# A minibinder for an exposed strand and helix of YbgC

The binder covered a surface of the acyl-CoA thioester hydrolase YbgC where an exposed β-strand ran beside a loop and the start of a helix. The strand offered backbone hydrogen bonds, with aromatic and aliphatic side chains lying alongside. All structures and binding outcomes described here were predicted by computer, and none was measured.

Target sequence: MSQPTSAESTLSVRVYYEDTDAGGVVFYANYLKFFERARTEWLRGLGVDQSRLAREDKRLFVVQGLDMAYRRPARLDDLLTIRSRVTRLGRASIHFAQRAERDGELLAEGQIQVCCVDSERMRPAGLPDFLRALLEFTQE

Starting binder, 94 residues: MSENLERAAREFRAVSGRYESDNYRLRLSARVEEDEDGEPYLLAVMELIDKRDGDALVSEYRFRTDNKFAILGQLLNVLEFAEELLEYFEEAAQ

Predicted starting complex, target first:
Amino acid sequence: MSQPTSAESTLSVRVYYEDTDAGGVVFYANYLKFFERARTEWLRGLGVDQSRLAREDKRLFVVQGLDMAYRRPARLDDLLTIRSRVTRLGRASIHFAQRAERDGELLAEGQIQVCCVDSERMRPAGLPDFLRALLEFTQE
Amino acid sequence: MSENLERAAREFRAVSGRYESDNYRLRLSARVEEDEDGEPYLLAVMELIDKRDGDALVSEYRFRTDNKFAILGQLLNVLEFAEELLEYFEEAAQ
């Protein structure tokens, strides 16, 4: 098989002082920020402008579910690779599998359910048709 | 032994009810569970509740770790995240 179909994306993140506690270890919550950045950059790479989506379509993405497992600490000046891929596409939701790695070593991983919501009522709303089509294309 | 994890679970549960805003409440819970190999880990859960929508569950955050040496620091980190989460949803609700 010479045609891999993985839709995995990567983002490199350097750990800075602001990301760590007094002992130089990355806060658990900062992995959520790294993962969110990776999802945002993945959407940006597809041409999706989330500010415009919110303004013109009244659609926002919020985390509806998150399940994180923390394995090993990351420390100041580590270069992390955040790997992300979509694992399921629902009517109003996008499910991600994301991992943070250092030199191939798994540090943290998560399953993240993102829900598209109506920004005025903050209730689930269907993915805009253009976005669903775009995401379905990348899933094959 | 899982005594450190059980203590951390109790401490996390003890602060439940401290995180509430005008429109939202965070419900905190935690327990020690076992993986497929019988090894213990802490499961900490935060549930974001919309008080104006019949206490509907908005989001569920599950944090799993077996790191016995960093548990106190990570609990404090989760509490800071909890405050930020409430602020975010209150601002979005405006």
């Amino acid at each position: 098989m010479s045609q891999p179909t993985s839709a995995e994306s990567t983002l490199s993140v350097r750990v800075y002082y602001e990301d760590t506690d007094a002992g130089g270890v990355v806060f658990y919550a900062n992995y959520l920020k790294f993962f969110e950045r990776a999802r945002t950059e993945w959407l940006r790479g597809l041409g999706v402008d989330q500010s415009r989506l919110a303004r013109e379509d009244k659609r926002l993405f919020v985390v509806q579910g998150l399940d994180m497992a923390y394995r090993r600490p990351a420390r100041l000046d580590d270069l992390l690779t955040i790997r992300s891929r979509v694992t399921r596409l629902g009517r109003a939701s996008i499910h991600f599998a994301q991992r943070a790695e250092r030199d191939g070593e798994l540090l943290a991983e998560g399953q993240i359910q993102v829900c598209c919501v109506d920004s005025e009522r903050m209730r689930p709303a269907g993915l805009p048709d253009f976005l669903r089509a775009l995401l379905e294309f990348t899933q094959e | 032994m899982s005594e450190n994890l059980e203590r951390a679970a109790r401490e996390f549960r003890a602060v439940s009810g401290r995180y509430e805003s005008d429109n939202y409440r965070l419900r905190l819970s935690a327990r020690v569970e076992e993986d497929e190999d019988g090894e213990p880990y802490l499961l900490a859960v935060m549930e974001l509740i919309d008080k104006r929508d019949g206490d509907a569950l908005v989001s569920e955050y599950r944090f799993r770790t077996d790191n016995k040496f960093a548990i106190l620091g990570q609990l404090l980190n989760v509490l800071e995240f909890a405050e930020e989460l409430l602020e975010y949803f209150e601002e979005a609700a405006q």

The binder's third strand paired with the target's strand from Gln64 to Tyr70, while its second helix lay against target residues including Phe27, Tyr28, Ala29, Leu32 and Met122. Each variant carried substitutions in the binder and was compared with the template, the best design up to that point.

## Asparagine 77 to valine, alanine 92 to glutamate

This pair was predicted to be severely damaging, and the binder could not be placed reliably. Binder Asn77 had hydrogen-bonded to the backbone of target Tyr28 and Ala29, which a valine side chain cannot do. Glutamate introduced charge where alanine had touched target Met122. Either change could have been responsible.

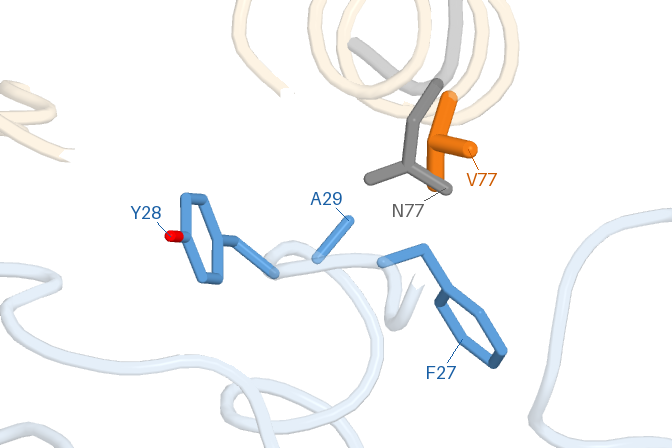
Asparagine 77 (gray, old) to valine (orange, new), with target Phe27, Tyr28 and Ala29 in blue. The close-ups each come from a single predicted structure, whose polar contacts are dashed; the text goes by what most predictions agree on, which may be fewer bonds.

## Tyrosine 61 to histidine

The variant scored far below the template and yielded no dependable complex. Tyrosine had rested against target Val63 and Leu66, and the smaller, more polar histidine probably suited this hydrophobic patch poorly.

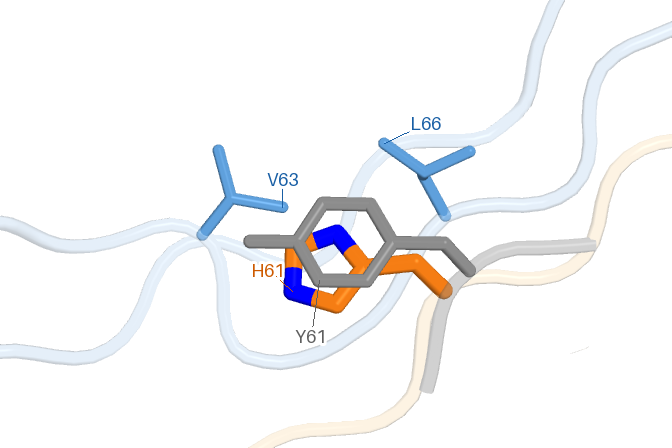
Tyrosine 61 to histidine, beside target Val63 and Leu66.

## Aspartate 53 to leucine, arginine 64 to lysine

These substitutions were predicted to be tolerated, but brought no gain and were not kept. Salt bridges from these positions to target Arg123 and Asp67 disappeared, although lysine maintained the backbone pairing. The binder shifted, losing hydrogen bonds to target Tyr28. Possibly in compensation, its Asp55 bridged to target Arg123, and its Tyr24 and Leu48 reached target Met122.

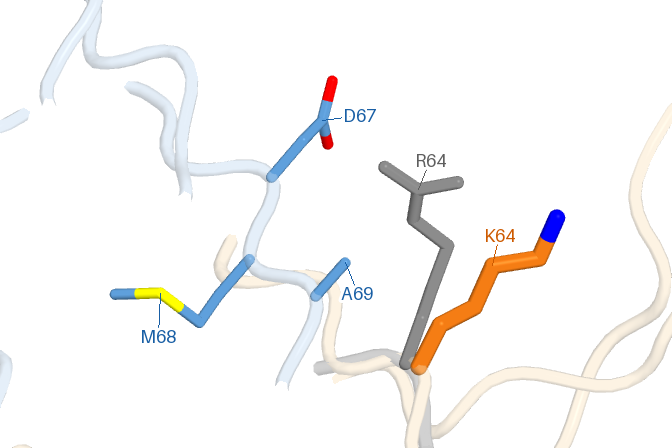
Arginine 64 to lysine, with target Asp67, Met68 and Ala69.

## Serine 59 to asparagine, alanine 92 to arginine

The modelled interface deteriorated sharply, leaving the binder's position uncertain. Serine had hydrogen-bonded to the backbone of target Val63, and alanine had met target Met122. Either larger replacement may have been hard to accommodate.

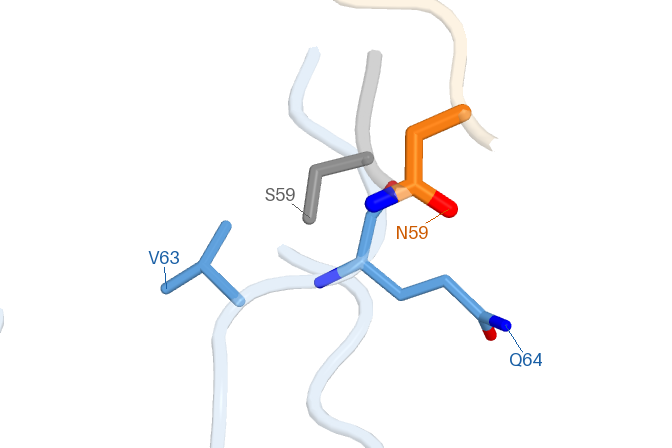
Serine 59 to asparagine, near target Val63 and Gln64.

## Glutamine 74 to tyrosine, phenylalanine 89 to isoleucine

This variant scored below the template. Tyrosine still touched target Tyr28 but lacked glutamine's hydrogen bond to its backbone. Isoleucine only grazed target Met122, whereas phenylalanine had covered both it and Val62. Binder Thr65 and Asn77 also lost hydrogen bonds, so no single cause stood out.

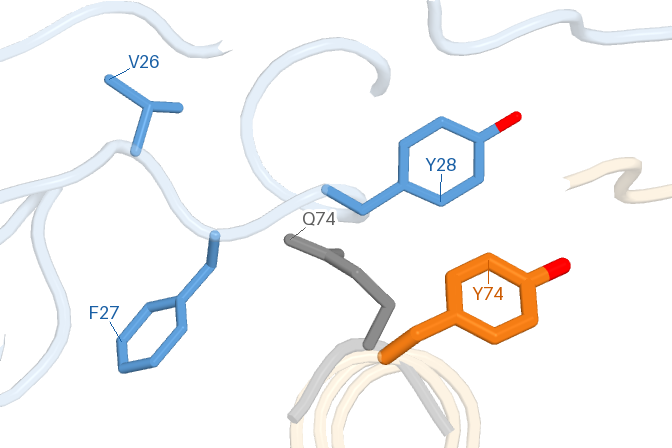
Glutamine 74 to tyrosine, with target Val26, Phe27 and Tyr28.

## Tyrosine 61 to glutamate, phenylalanine 81 to tyrosine

The combination was predicted to be damaging. Glutamate retained contact with target Leu66 but lost Val63, while binder Tyr81 met target Ala29 and Leu32 as phenylalanine had. Poorer hydrophobic coverage at binder position 61 seemed the likelier cause.

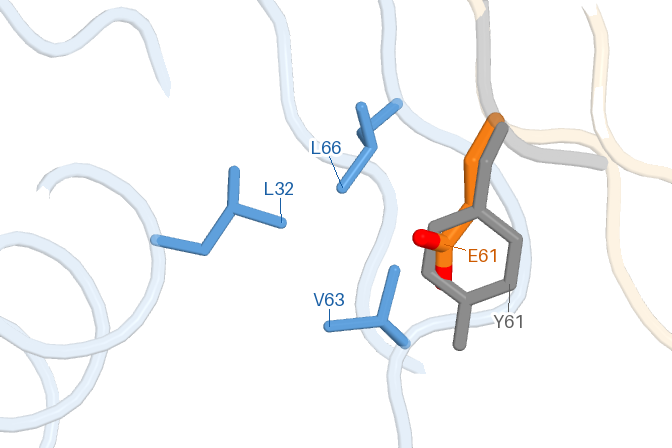
Tyrosine 61 to glutamate, among target Leu32, Val63 and Leu66.

## Tyrosine 61 to proline

With proline, the design scored far below the template and had no credible binding arrangement. The ring that had covered target Val63 and Leu66 was gone, and proline, which lacks a backbone amide hydrogen, may also have distorted the pairing strand.

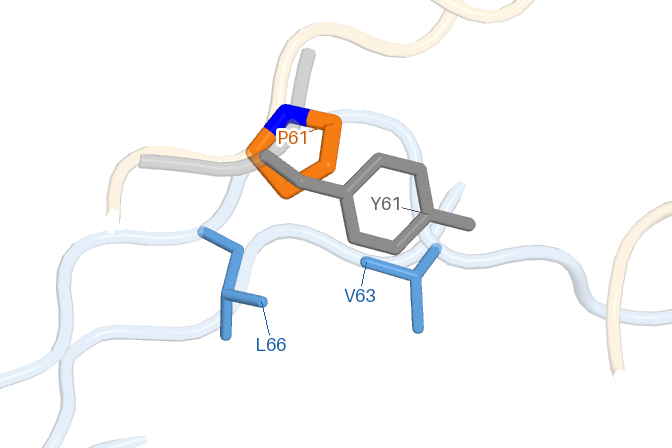
Tyrosine 61 to proline, beside target Val63 and Leu66.

## Asparagine 77 to serine, phenylalanine 81 to tyrosine

The modelled interface improved, and this variant became the template. Serine preserved contact with target Phe27 and the hydrogen bond to the Ala29 backbone, though not the one to Tyr28. Binder Tyr81 stayed against target Leu32 but no longer met Ala29. These contacts did not explain the gain, and neither substitution could be credited alone.

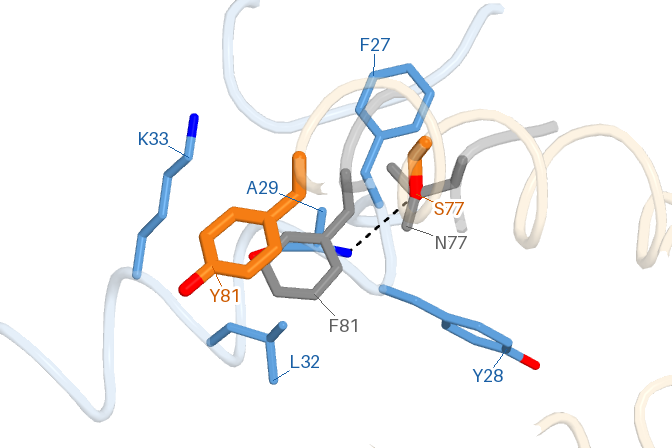
Asparagine 77 to serine and phenylalanine 81 to tyrosine, with target Phe27, Tyr28, Ala29, Leu32 and Lys33.

## Serine 77 to tryptophan

Tryptophan was predicted to be strongly damaging. It touched target Ala29 but gave up the hydrogen bond to that residue's backbone and the contact with Phe27. Despite new contacts elsewhere, binder Thr65 parted from target Tyr28, and binder Gln74 lost its bond to the target's Val26 backbone. The bulky ring apparently disturbed a whole polar network.

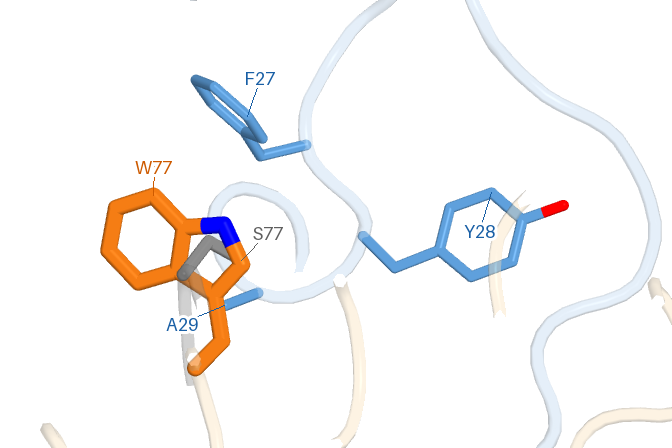
Serine 77 to tryptophan, near target Phe27, Tyr28 and Ala29.

## Valine 78 to leucine

This substitution was predicted to be advantageous and was carried forward. Valine had scarcely reached target Tyr28 and Ala29, whereas leucine settled against both, and binder Phe63 gained contact with target Leu66. The extra carbon probably filled spare space at the interface.

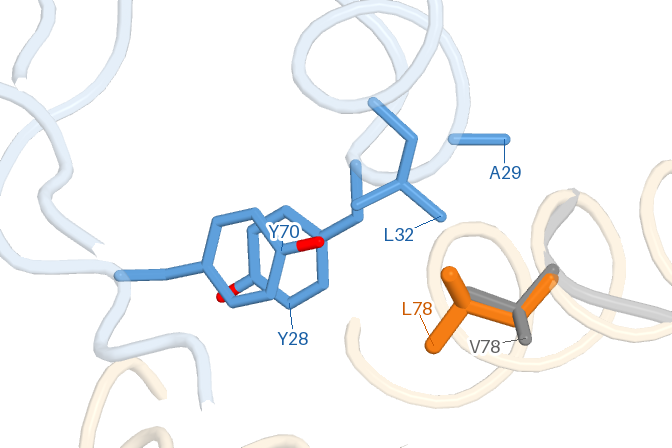
Valine 78 to leucine, with target Tyr28, Ala29, Leu32 and Tyr70.

## Phenylalanine 63 to asparagine, serine 77 to methionine

The modelled interface deteriorated. Phenylalanine had nestled among target Leu32, Leu66, Met68 and Tyr70, whereas asparagine reached only Tyr70, albeit with a new hydrogen bond. Methionine still touched target Phe27 but lost serine's bond to the Ala29 backbone. Both losses plausibly contributed.

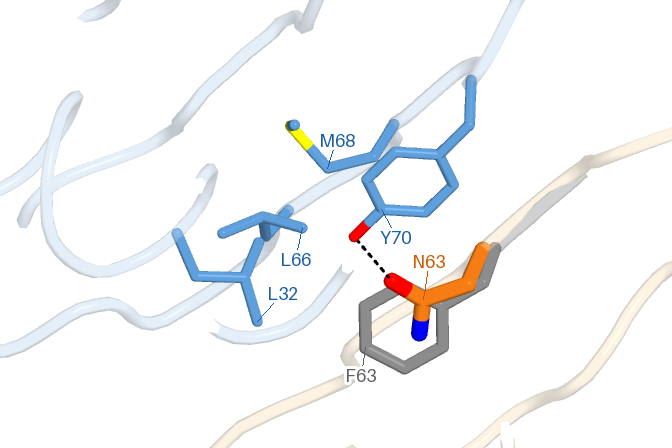
Phenylalanine 63 to asparagine, among target Leu32, Leu66, Met68 and Tyr70.

## Leucine 78 to tyrosine, glutamate 84 to arginine

The pair scored far below the template, with no trustworthy placement of the binder. Tyrosine may have been too large for leucine's space against target Tyr28 and Ala29. Glutamate had formed a salt bridge with target Lys33, which arginine would be expected to repel.

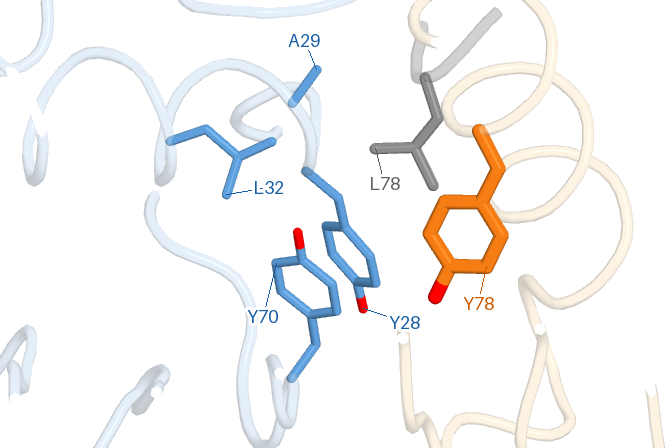
Leucine 78 to tyrosine, near target Tyr28, Ala29, Leu32 and Tyr70.

## Glutamine 74 to asparagine, serine 77 to valine

Together these were predicted to be highly damaging. The shorter asparagine held on to target Tyr28 but no longer reached Phe27 or the Val26 backbone. Valine lacked the hydroxyl that had bonded to target Ala29, and the salt bridge from binder Glu84 to target Lys33 also vanished.

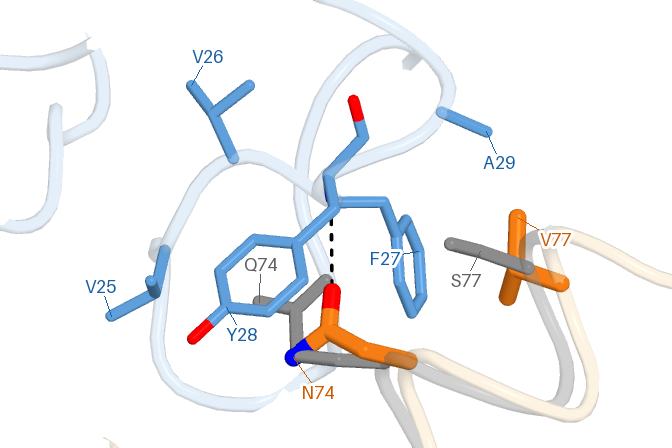
Glutamine 74 to asparagine and serine 77 to valine, along target Val25 through Ala29.

## Threonine 65 to asparagine, tyrosine 81 to phenylalanine

The variant scored below the template. Asparagine reproduced threonine's interactions with target Tyr28, while phenylalanine kept target Leu32 but lost Lys33. Binder Arg64 lost its salt bridge to target Asp67 and lay near the like-charged Arg71. Such changes may have outweighed new backbone pairing between binder Asp66 and target Tyr70.

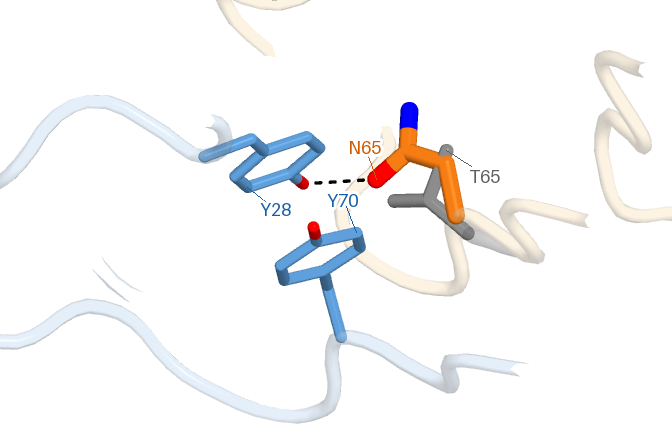
Threonine 65 to asparagine, with target Tyr28 and Tyr70.

## Phenylalanine 63 to glutamine

The modelled interface deteriorated greatly, and no reliable complex emerged. Made alone, this substitution supported the inference from the asparagine variant that the cluster of target Leu32, Leu66, Met68 and Tyr70 favored a hydrophobic ring over a polar amide.

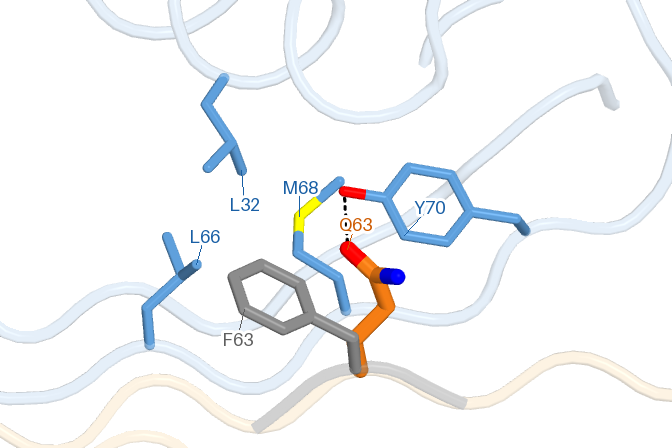
Phenylalanine 63 to glutamine, among target Leu32, Leu66, Met68 and Tyr70.

## Glutamate 60 to arginine, tyrosine 88 to phenylalanine

This variant scored above the template and replaced it. Arginine kept the same backbone pairing with target Gln64 and Leu66. Tyrosine had only brushed target Leu60, whereas phenylalanine lay against target Met122. That nonpolar contact may have helped, but its effect could not be separated from the charge reversal.

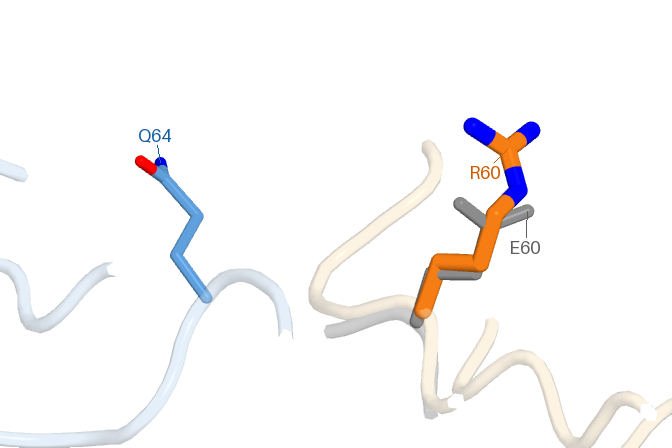
Glutamate 60 to arginine, beside target Gln64.

## The resulting design

The last variant was the best overall, with a confidently modelled interface that scored far above the start. It combined asparagine 77 to serine, phenylalanine 81 to tyrosine, valine 78 to leucine, glutamate 60 to arginine and tyrosine 88 to phenylalanine.

Final binder: MSENLERAAREFRAVSGRYESDNYRLRLSARVEEDEDGEPYLLAVMELIDKRDGDALVSRYRFRTDNKFAILGQLLSLLEYAEELLEFFEEAAQ

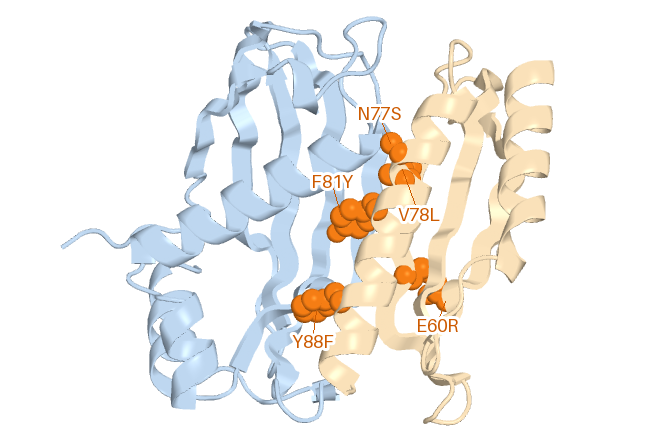
The final complex, with the target pale blue, the binder pale orange and the side chains that differ from the start as orange spheres.

## What YbgC wanted from a binder

The predictions favored a binder strand paired through the backbone at positions 60, 62 and 64, with aromatic residues between them: Tyr61 against target Val63 and Leu66, and Phe63 in the neighboring hydrophobic cluster.

On the binder's helix, they favored polar side chains able to reach the target's backbone from Val26 to Ala29, namely a long glutamine at 74 and a small serine at 77. Leucine fitted binder position 78 better than valine, the only gain traced to a single substitution. Farther along, the best design set Tyr81 against target Leu32, Glu84 opposite target Lys33, and the nonpolar Phe88, Phe89 and Ala92 around target Met122, although these positions were changed only in pairs.

The predictions disfavored replacing the binder's strand aromatics with smaller polar residues or proline, and placing tryptophan at 77. With less certainty, the paired substitutions also argued against other hydrophobic residues at 77, a shorter or aromatic residue at 74, a large ring at 78, positive charge at 84 and either charge at 92.